# Side-chain changes in an antibody against a HEAT repeat protein

The target is a HEAT repeat protein from Actinomycetes: METCDDVPGEQPHGSWRIRMLEQLRGPDLLLASNALLSLTYHEDDRDWLQTLLIDCVARGSDRQLRALSVTCMGHVARLDGVIRDDVLQLLRDLRSDPDLGGTAEDALDDVTSFADRR

The starting antibody Fv, numbered sequentially along each chain: VH: QVQLQQSGPGLVKPSQTLSLTCGISGDSVSRSGVEWNWLRQSPSRGLEWLGRTRYYSKWNNDYAVSMKSRITINPDTSRNQFSLQLNSVTPEDTAVYYCARINLFTSGKRTTGMDVWGRGTLVTVSS VL: QSVLTQPPSASGTPGQRVTISCSGSSSNPGSQYFNWYQQVPGKPPKLLIYYDDKRPSGVSDRFSGSKSGTSASLAISGLQSEDEADYYCEAVGIAAEEEVFGGGTKLTVL

Modelled complex:
């Protein structure tokens, strides 16, 4: 599933997270997108990650990065088989968003397919 | 129209606990996508953010690093309010205290700034 | 320790254009965007600019914001006597554990 490009033992978890956040906050959209994906796949604290994803949608200004954050919520469902209720509710609220609605529907499909525990 | 109404004592003795309350009308303290903040302002430190509470299926609180050993912010959904408690106050805590809202998710209008503020409460810490 | 530096004062005459700067320190690089607040004496701050350059409803288009790197600028065109106030910048970032405000700039209208 995950690549071995980012080895936790060589880069302490806190130090790696700080570098990813620095890239995510920076002006280079490609670096920010790669950091967000790396965090989504490799961050061990899945609760913190989901809070980060909400924050990226809520506080981010870049439309493409916000859309990627919504896609990553779907990735969390695929990777973890579970998703927090607040993330799910945000996805439902975003269905009517003119910029994010389609992306939110795709993420909700992932939640239904991979994280539905009914 | 959203309004924030602050209440609490204006005089507190050193070593005691400062307690303030911010009542909300026109919005809900537990609405998703809203952050409820406390700030203070003094001539020597200017405008300082103290902390926030927000509800995303559970309550999430963040506090300024300088304050986290002494501060608690408590939401109260039954009264639609949120409170500030600051323990072990000193005269350096004398300031005007403000509550403020950040509204992140609203149909048609989204800001990331504090768009509604309480009127402020002067709290003097003196014996 | 994140610090936003603003000049402590600024001034202009009616009709002029005035700018107020807000500079990030090396300890907060990567701020995503800046907000600006106006505070008239005796009143709470009022949101003036968000997302670097956007105005809330009811804020005059005489106020504009811009960002360059880790610094922001507030411009006030057609200066009026009621613009005399304190102005605060705020830096906002993703996953920021704290909200960071500048020290404020007192604008005097001569």

All structures and binding effects described here are computed, and none has been measured.

## 1. Heavy-chain Tyr56→Ile

Problem: How does the heavy-chain Tyr56→Ile mutant fare against the target compared with the starting design?

Solution: It is predicted to fare worse. In CDR-H2, Tyr56 rests against Ile54 on a target helix, whereas isoleucine only grazes target Ile54 and Asp86. Heavy-chain Ser57 gains contact with target Gln89, but light-chain Ala95 loses its backbone hydrogen bond to target Asp55. A broad ring probably covers this surface better than a shorter, branched side chain. The starting design remains the current lead.

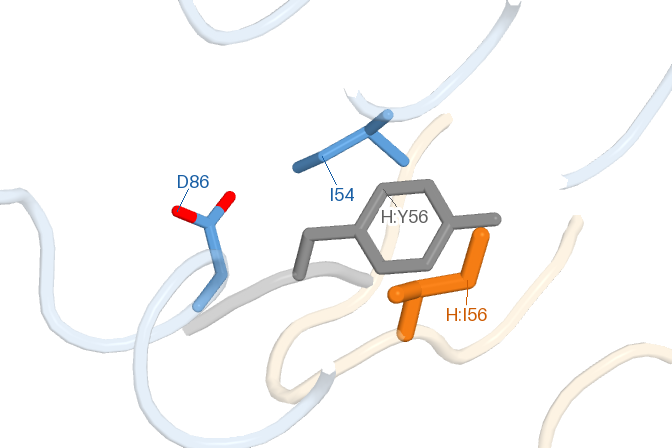
Heavy-chain Tyr56→Ile beside target Ile54 and Asp86, with the old side chain gray, the new one orange and target residues blue. These views use one predicted model apiece and draw its polar contacts as dashes; the text follows the consensus of the predictions, so the two can differ.

## 2. Heavy-chain Lys109→Leu and light-chain Gln32→Glu

Problem: Can I order heavy-chain Lys109→Leu with light-chain Gln32→Glu without worrying about losing binding?

Solution: Yes, binding is predicted to hold steady. Position 109 in CDR-H3 makes no lasting target contact with either side chain. In CDR-L1, Gln32 hydrogen-bonds to the backbone of target Arg25, while Glu32 bonds through its own backbone to target Ser61.

Heavy-chain Tyr56 shifts from target Ile54 to Thr51, heavy-chain Ser57 meets target Arg84, and light-chain Pro29 meets target Pro27. These exchanges seem to balance, and neither change is kept.

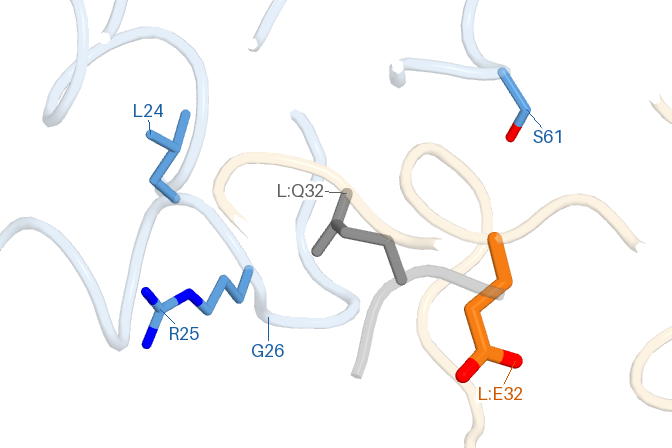
Light-chain Gln32→Glu with target Leu24, Arg25, Gly26 and Ser61.

## 3. Light-chain Gln32→Phe

Problem: If we make light-chain Gln32→Phe, do we lose affinity?

Solution: No, predicted affinity stays about the same. Phenylalanine gives up the hydrogen bond to the backbone of target Arg25 and finds no stable contact in return. That bond therefore appears to be worth little, perhaps because water can replace it. The current lead keeps glutamine.

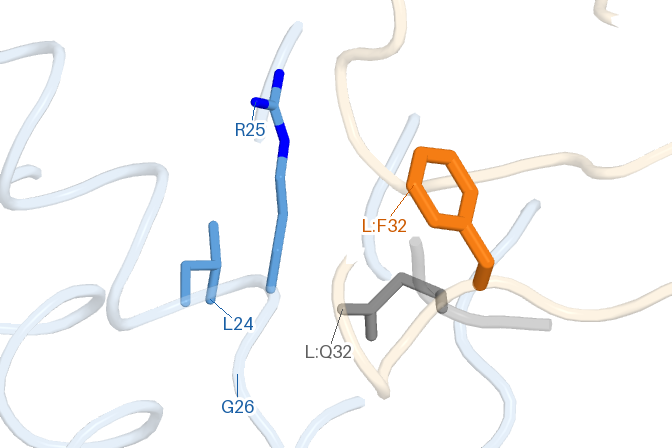
Light-chain Gln32→Phe with target Leu24, Arg25 and Gly26.

## 4. Heavy-chain Tyr56→Phe and light-chain Ser31→Asn

Problem: Is there any binding penalty from heavy-chain Tyr56→Phe with light-chain Ser31→Asn?

Solution: None; the prediction is a bonus. Without its hydroxyl, the heavy-chain ring lies against target Thr51 instead of Ile54. In CDR-L1, the larger Asn31 settles against target Arg25, which serine only brushes. Heavy-chain Ser57 also gains contact with target Arg84, and light-chain Ile94 with target Leu24.

Closer packing at either site could explain the gain, and this mutant alone cannot separate them. Both changes are carried forward in the current lead.

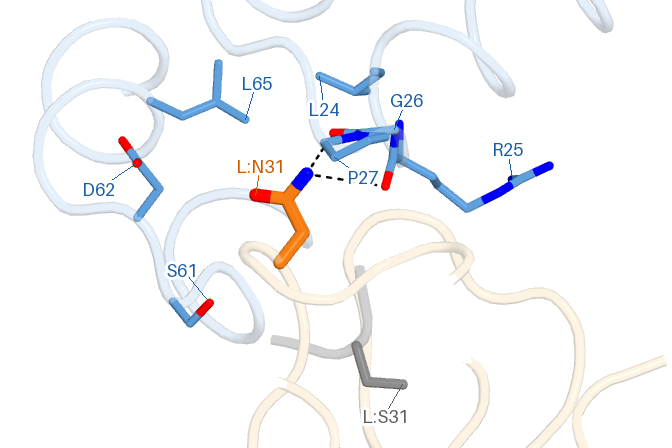
Light-chain Ser31→Asn near target Leu24, Arg25, Pro27 and Ser61, with the old binder laid onto the new pose.

## 5. Heavy-chain Arg110→Lys and light-chain Asn31→Ser

Problem: How does heavy-chain Arg110→Lys with light-chain Asn31→Ser compare with the current lead?

Solution: Its computed binding is weaker. Arg110 in CDR-H3 hydrogen-bonds to the backbone of target Val57 and lies against target Arg66 despite their like charges. Lysine keeps the charge but lacks the flat guanidinium group with its several hydrogen-bond donors, and it only skims Arg66. Light-chain Ser31 meanwhile loses the packing on target Arg25. Either loss could be responsible, and both changes are dropped.

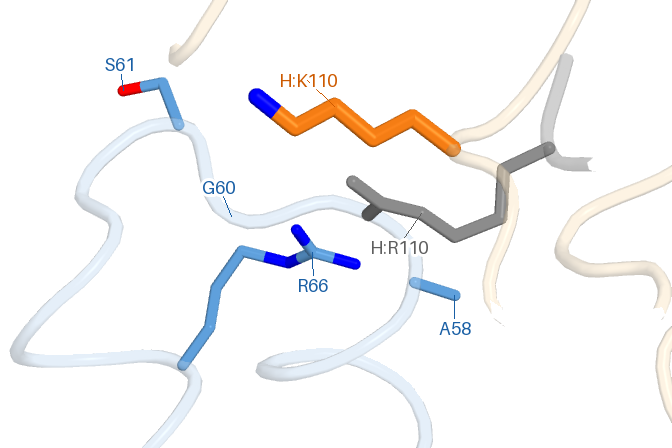
Heavy-chain Arg110→Lys near target Ala58, Gly60, Ser61 and Arg66, with the old binder laid onto the new pose.

## 6. Light-chain Gly30→Ala and Gln32→Phe

Problem: Can I order light-chain Gly30→Ala with Gln32→Phe and expect to keep binding?

Solution: No, binding is predicted to drop. In CDR-L1, Ala30 adds a backbone-to-backbone hydrogen bond with target Arg25 and touches target Pro27. Position 32 stays at the fringe of target Ser61, while light-chain Tyr33 gains contact with that serine.

These added contacts do not explain the loss. Since Gln32→Phe alone is neutral in the starting design, suspicion falls on replacing the glycine, whose flexibility the loop may need. Neither change is kept.

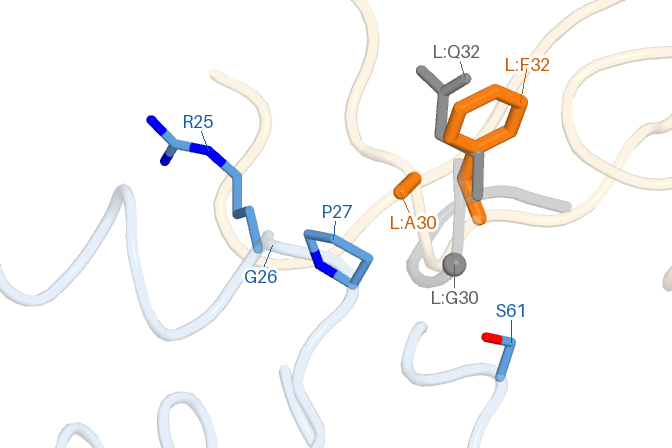
Light-chain Gly30→Ala and Gln32→Phe near target Arg25, Gly26, Pro27 and Ser61, with the old binder laid onto the new pose.

## 7. Light-chain Glu99→Asp

Problem: If we make light-chain Glu99→Asp, do we lose affinity?

Solution: No, modelled affinity is kept. The shorter acid in CDR-L3 still forms a salt bridge with target Arg59, suggesting that its exact length matters little. Light-chain Asn31, Tyr51 and Gly93 gain hydrogen bonds to target Leu24, Gly60 and Arg59 respectively, while light-chain Ile94 loses contact with Gly60. The rearrangement brings no net benefit, and glutamate stays.

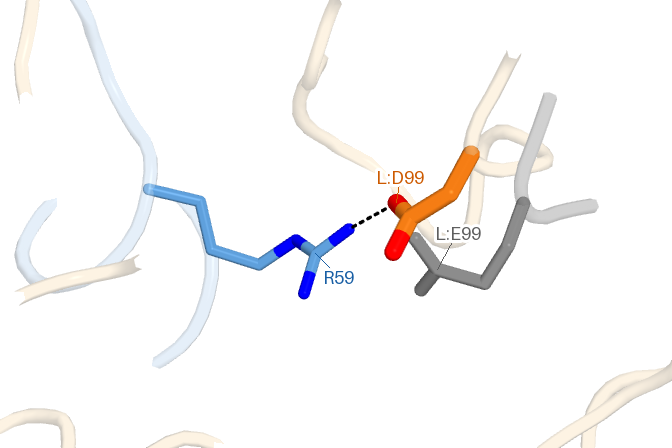
Light-chain Glu99→Asp with target Arg59.

## 8. Heavy-chain Phe56→Tyr

Problem: Is there any binding penalty from heavy-chain Phe56→Tyr?

Solution: Yes, a penalty is predicted. Tyrosine keeps the contact with target Thr51 and adds Ile54, and light-chain Tyr51 gains a hydrogen bond to the backbone of target Gly60, so the contacts do not account for the result. The hydroxyl may pay a cost for shedding water without finding a partner.

This reversal isolates position 56 and shows that phenylalanine is favored there, although it leaves the contribution of light-chain Asn31 open. The current lead keeps Phe56.

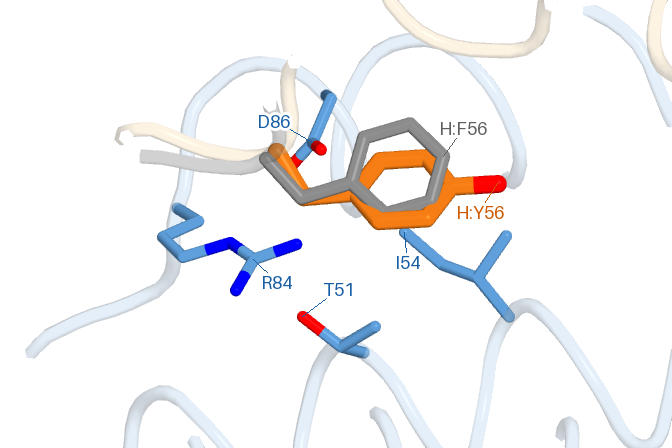
Heavy-chain Phe56→Tyr with target Thr51, Ile54, Arg84 and Asp86.

## 9. Light-chain Gly30→Asp

Problem: How does the light-chain Gly30→Asp mutant fare compared with the current lead?

Solution: It is predicted to fare worse. Aspartate reaches target Pro27, where glycine has no lasting contact, and light-chain Tyr33 again meets target Ser61. Both mutants that put a side chain at position 30 thus gain contacts yet fall behind. The cost may lie in loop shape, since glycine adopts backbone angles that strain other residues. Gly30 stays.

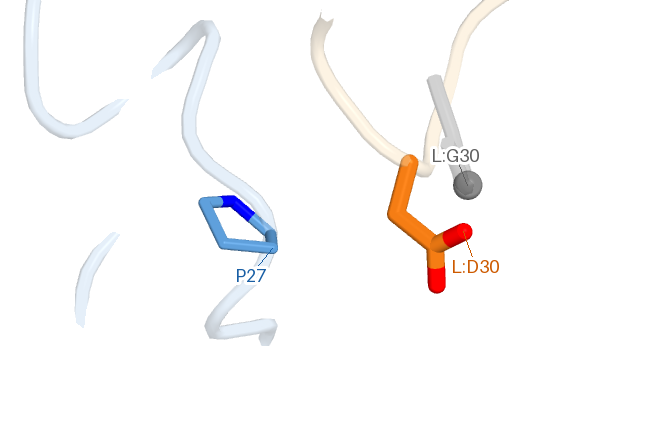
Light-chain Gly30→Asp with target Pro27.

## 10. Heavy-chain Gly33→Phe

Problem: Can I order heavy-chain Gly33→Phe without worrying about losing binding?

Solution: Yes, binding is expected to improve. Gly33 in CDR-H1 has no consistent contact with the target. The new ring lies against target Ile54, Asp86 and Leu90, all in helices. It probably fills unused space and buries the nonpolar side chains of Ile54 and Leu90, with no contacts lost elsewhere. This mutant becomes the current lead.

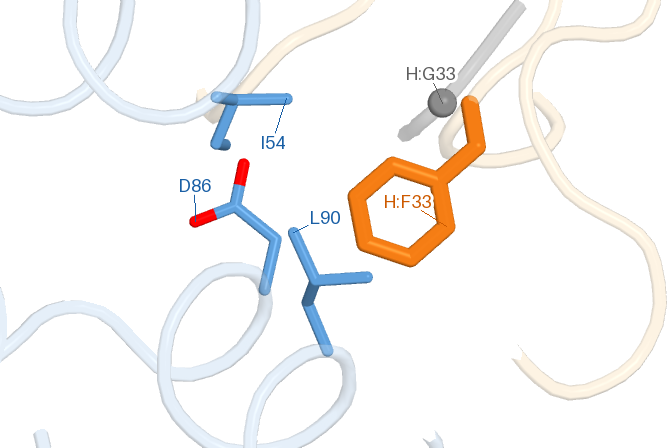
Heavy-chain Gly33→Phe with target Ile54, Asp86 and Leu90.

## 11. Light-chain Pro29→Lys

Problem: If we make light-chain Pro29→Lys, does affinity fall?

Solution: No, computed affinity is about level. Pro29 in CDR-L1 sits against target Arg25 and Pro27, while lysine makes only glancing contact with these and Gly26. The proline's packing seems to contribute little. The change is not carried forward.

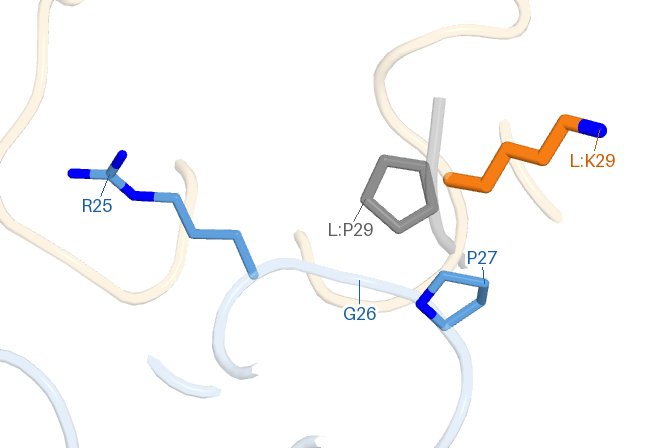
Light-chain Pro29→Lys with target Arg25, Gly26 and Pro27.

## 12. Heavy-chain Arg52→Glu and light-chain Gly93→Asp

Problem: Is there any binding penalty from heavy-chain Arg52→Glu with light-chain Gly93→Asp?

Solution: Yes, the predicted penalty is large. In the current lead, Arg52 in CDR-H2 lies near the like-charged target Arg59, which Gly93 in CDR-L3 just reaches. The mutant cannot be placed reliably on the target, so its contacts are unknown.

Acids might seem suited to this site, but Arg59 already pairs with heavy-chain Glu35 and light-chain Glu99. Two more may crowd it with negative charge, or replacing glycine may distort the loop. Neither change can be blamed alone, and both are discarded.

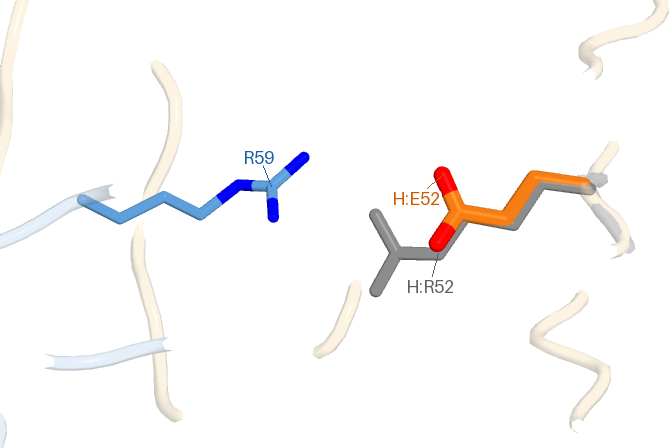
Heavy-chain Arg52→Glu near target Arg59, with the mutant laid onto the earlier design's pose.

## 13. Heavy-chain Glu35→Gln

Problem: How does heavy-chain Glu35→Gln compare with the current lead?

Solution: Its modelled binding is weaker. Glu35 in CDR-H1 forms a salt bridge with target Arg59, whereas glutamine, similar in size but neutral, hardly engages it. Heavy-chain Arg54 also loses its salt bridge to target Asp55. These losses apparently outweigh the relief of like-charge contacts, between Glu35 and target Asp55 and between Arg54 and target Arg59. Glutamate stays.

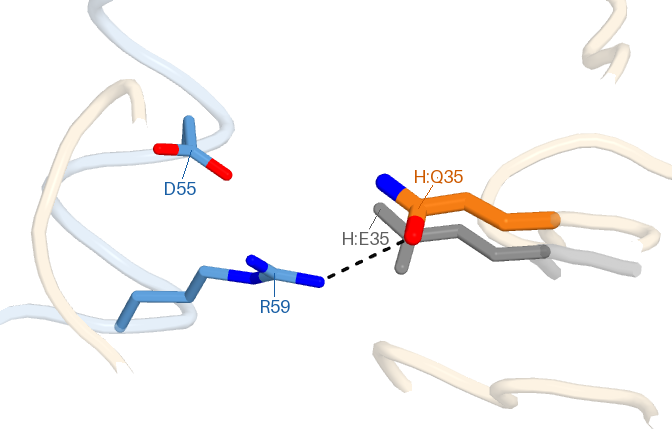
Heavy-chain Glu35→Gln with target Asp55 and Arg59.

## 14. Heavy-chain Phe105→Leu and Gly108→Met

Problem: Can I order heavy-chain Phe105→Leu with Gly108→Met and expect to keep binding?

Solution: No, binding is expected to fall. In CDR-H3, Phe105 covers the nonpolar target residues Val57, Ala58 and Leu90, while leucine meets the charged Asp93 instead. Gly108 lightly touches target Asp93, Leu94 and Asp97, and methionine finds no regular partner.

Heavy-chain Arg110 also stops packing against target Ala58 and Arg66, and light-chain Val92 against target Arg59. New contacts from heavy-chain Phe33, Ser57 and Leu104 do not compensate. Uncovering the nonpolar patch is a plausible cause, though the two changes are not tested separately. Neither is kept.

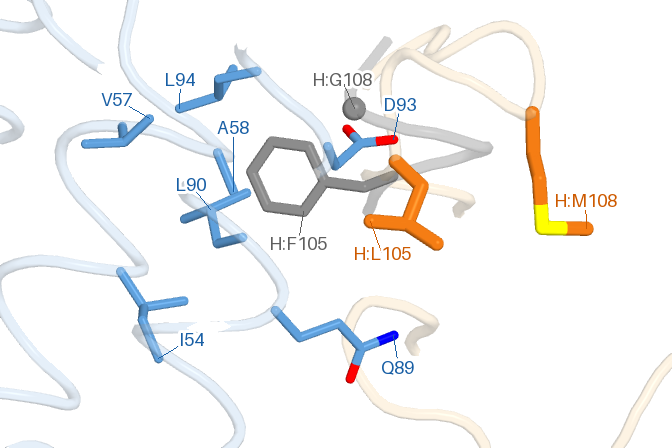
Heavy-chain Phe105→Leu and Gly108→Met with target Val57, Ala58, Leu90, Asp93 and Leu94.

## What this target wants from a binder

The best design is mutant 10, which carries heavy-chain Gly33→Phe and Tyr56→Phe with light-chain Ser31→Asn. It is predicted to bind far better than the starting design, with a confidently modelled interface.

Its sequence: VH: QVQLQQSGPGLVKPSQTLSLTCGISGDSVSRSFVEWNWLRQSPSRGLEWLGRTRYFSKWNNDYAVSMKSRITINPDTSRNQFSLQLNSVTPEDTAVYYCARINLFTSGKRTTGMDVWGRGTLVTVSS VL: QSVLTQPPSASGTPGQRVTISCSGSSSNPGNQYFNWYQQVPGKPPKLLIYYDDKRPSGVSDRFSGSKSGTSASLAISGLQSEDEADYYCEAVGIAAEEEVFGGGTKLTVL

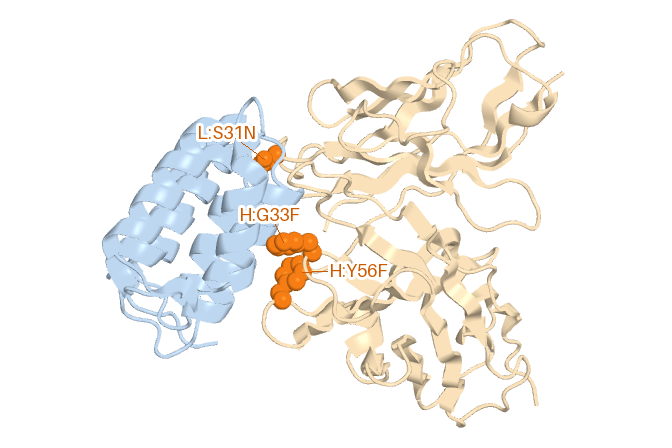
The whole final complex, with the target pale blue, the binder pale orange and side chains that differ from the start as orange spheres.

The predictions favor nonpolar rings over the target's helices. Heavy-chain Phe33 covers target Ile54 and Leu90, and heavy-chain Phe56 covers target Thr51 and Ile54, each supported by a single change. Paired changes also suggest keeping heavy-chain Phe105 over target Val57 and Ala58, heavy-chain Arg110 for its hydrogen bonds to the target backbone, and light-chain Asn31 beside target Leu24 and Arg25.

Around target Arg59, the predictions favor the existing acids: glutamate at heavy-chain 35, and either glutamate or aspartate at light-chain 99. Light-chain positions 29 and 32 and heavy-chain position 109 appear more tolerant.

The computed results argue against isoleucine or tyrosine at heavy-chain 56, replacing light-chain Gly30, neutralizing heavy-chain Glu35 and, most strongly, adding acids at heavy-chain 52 and light-chain 93 together.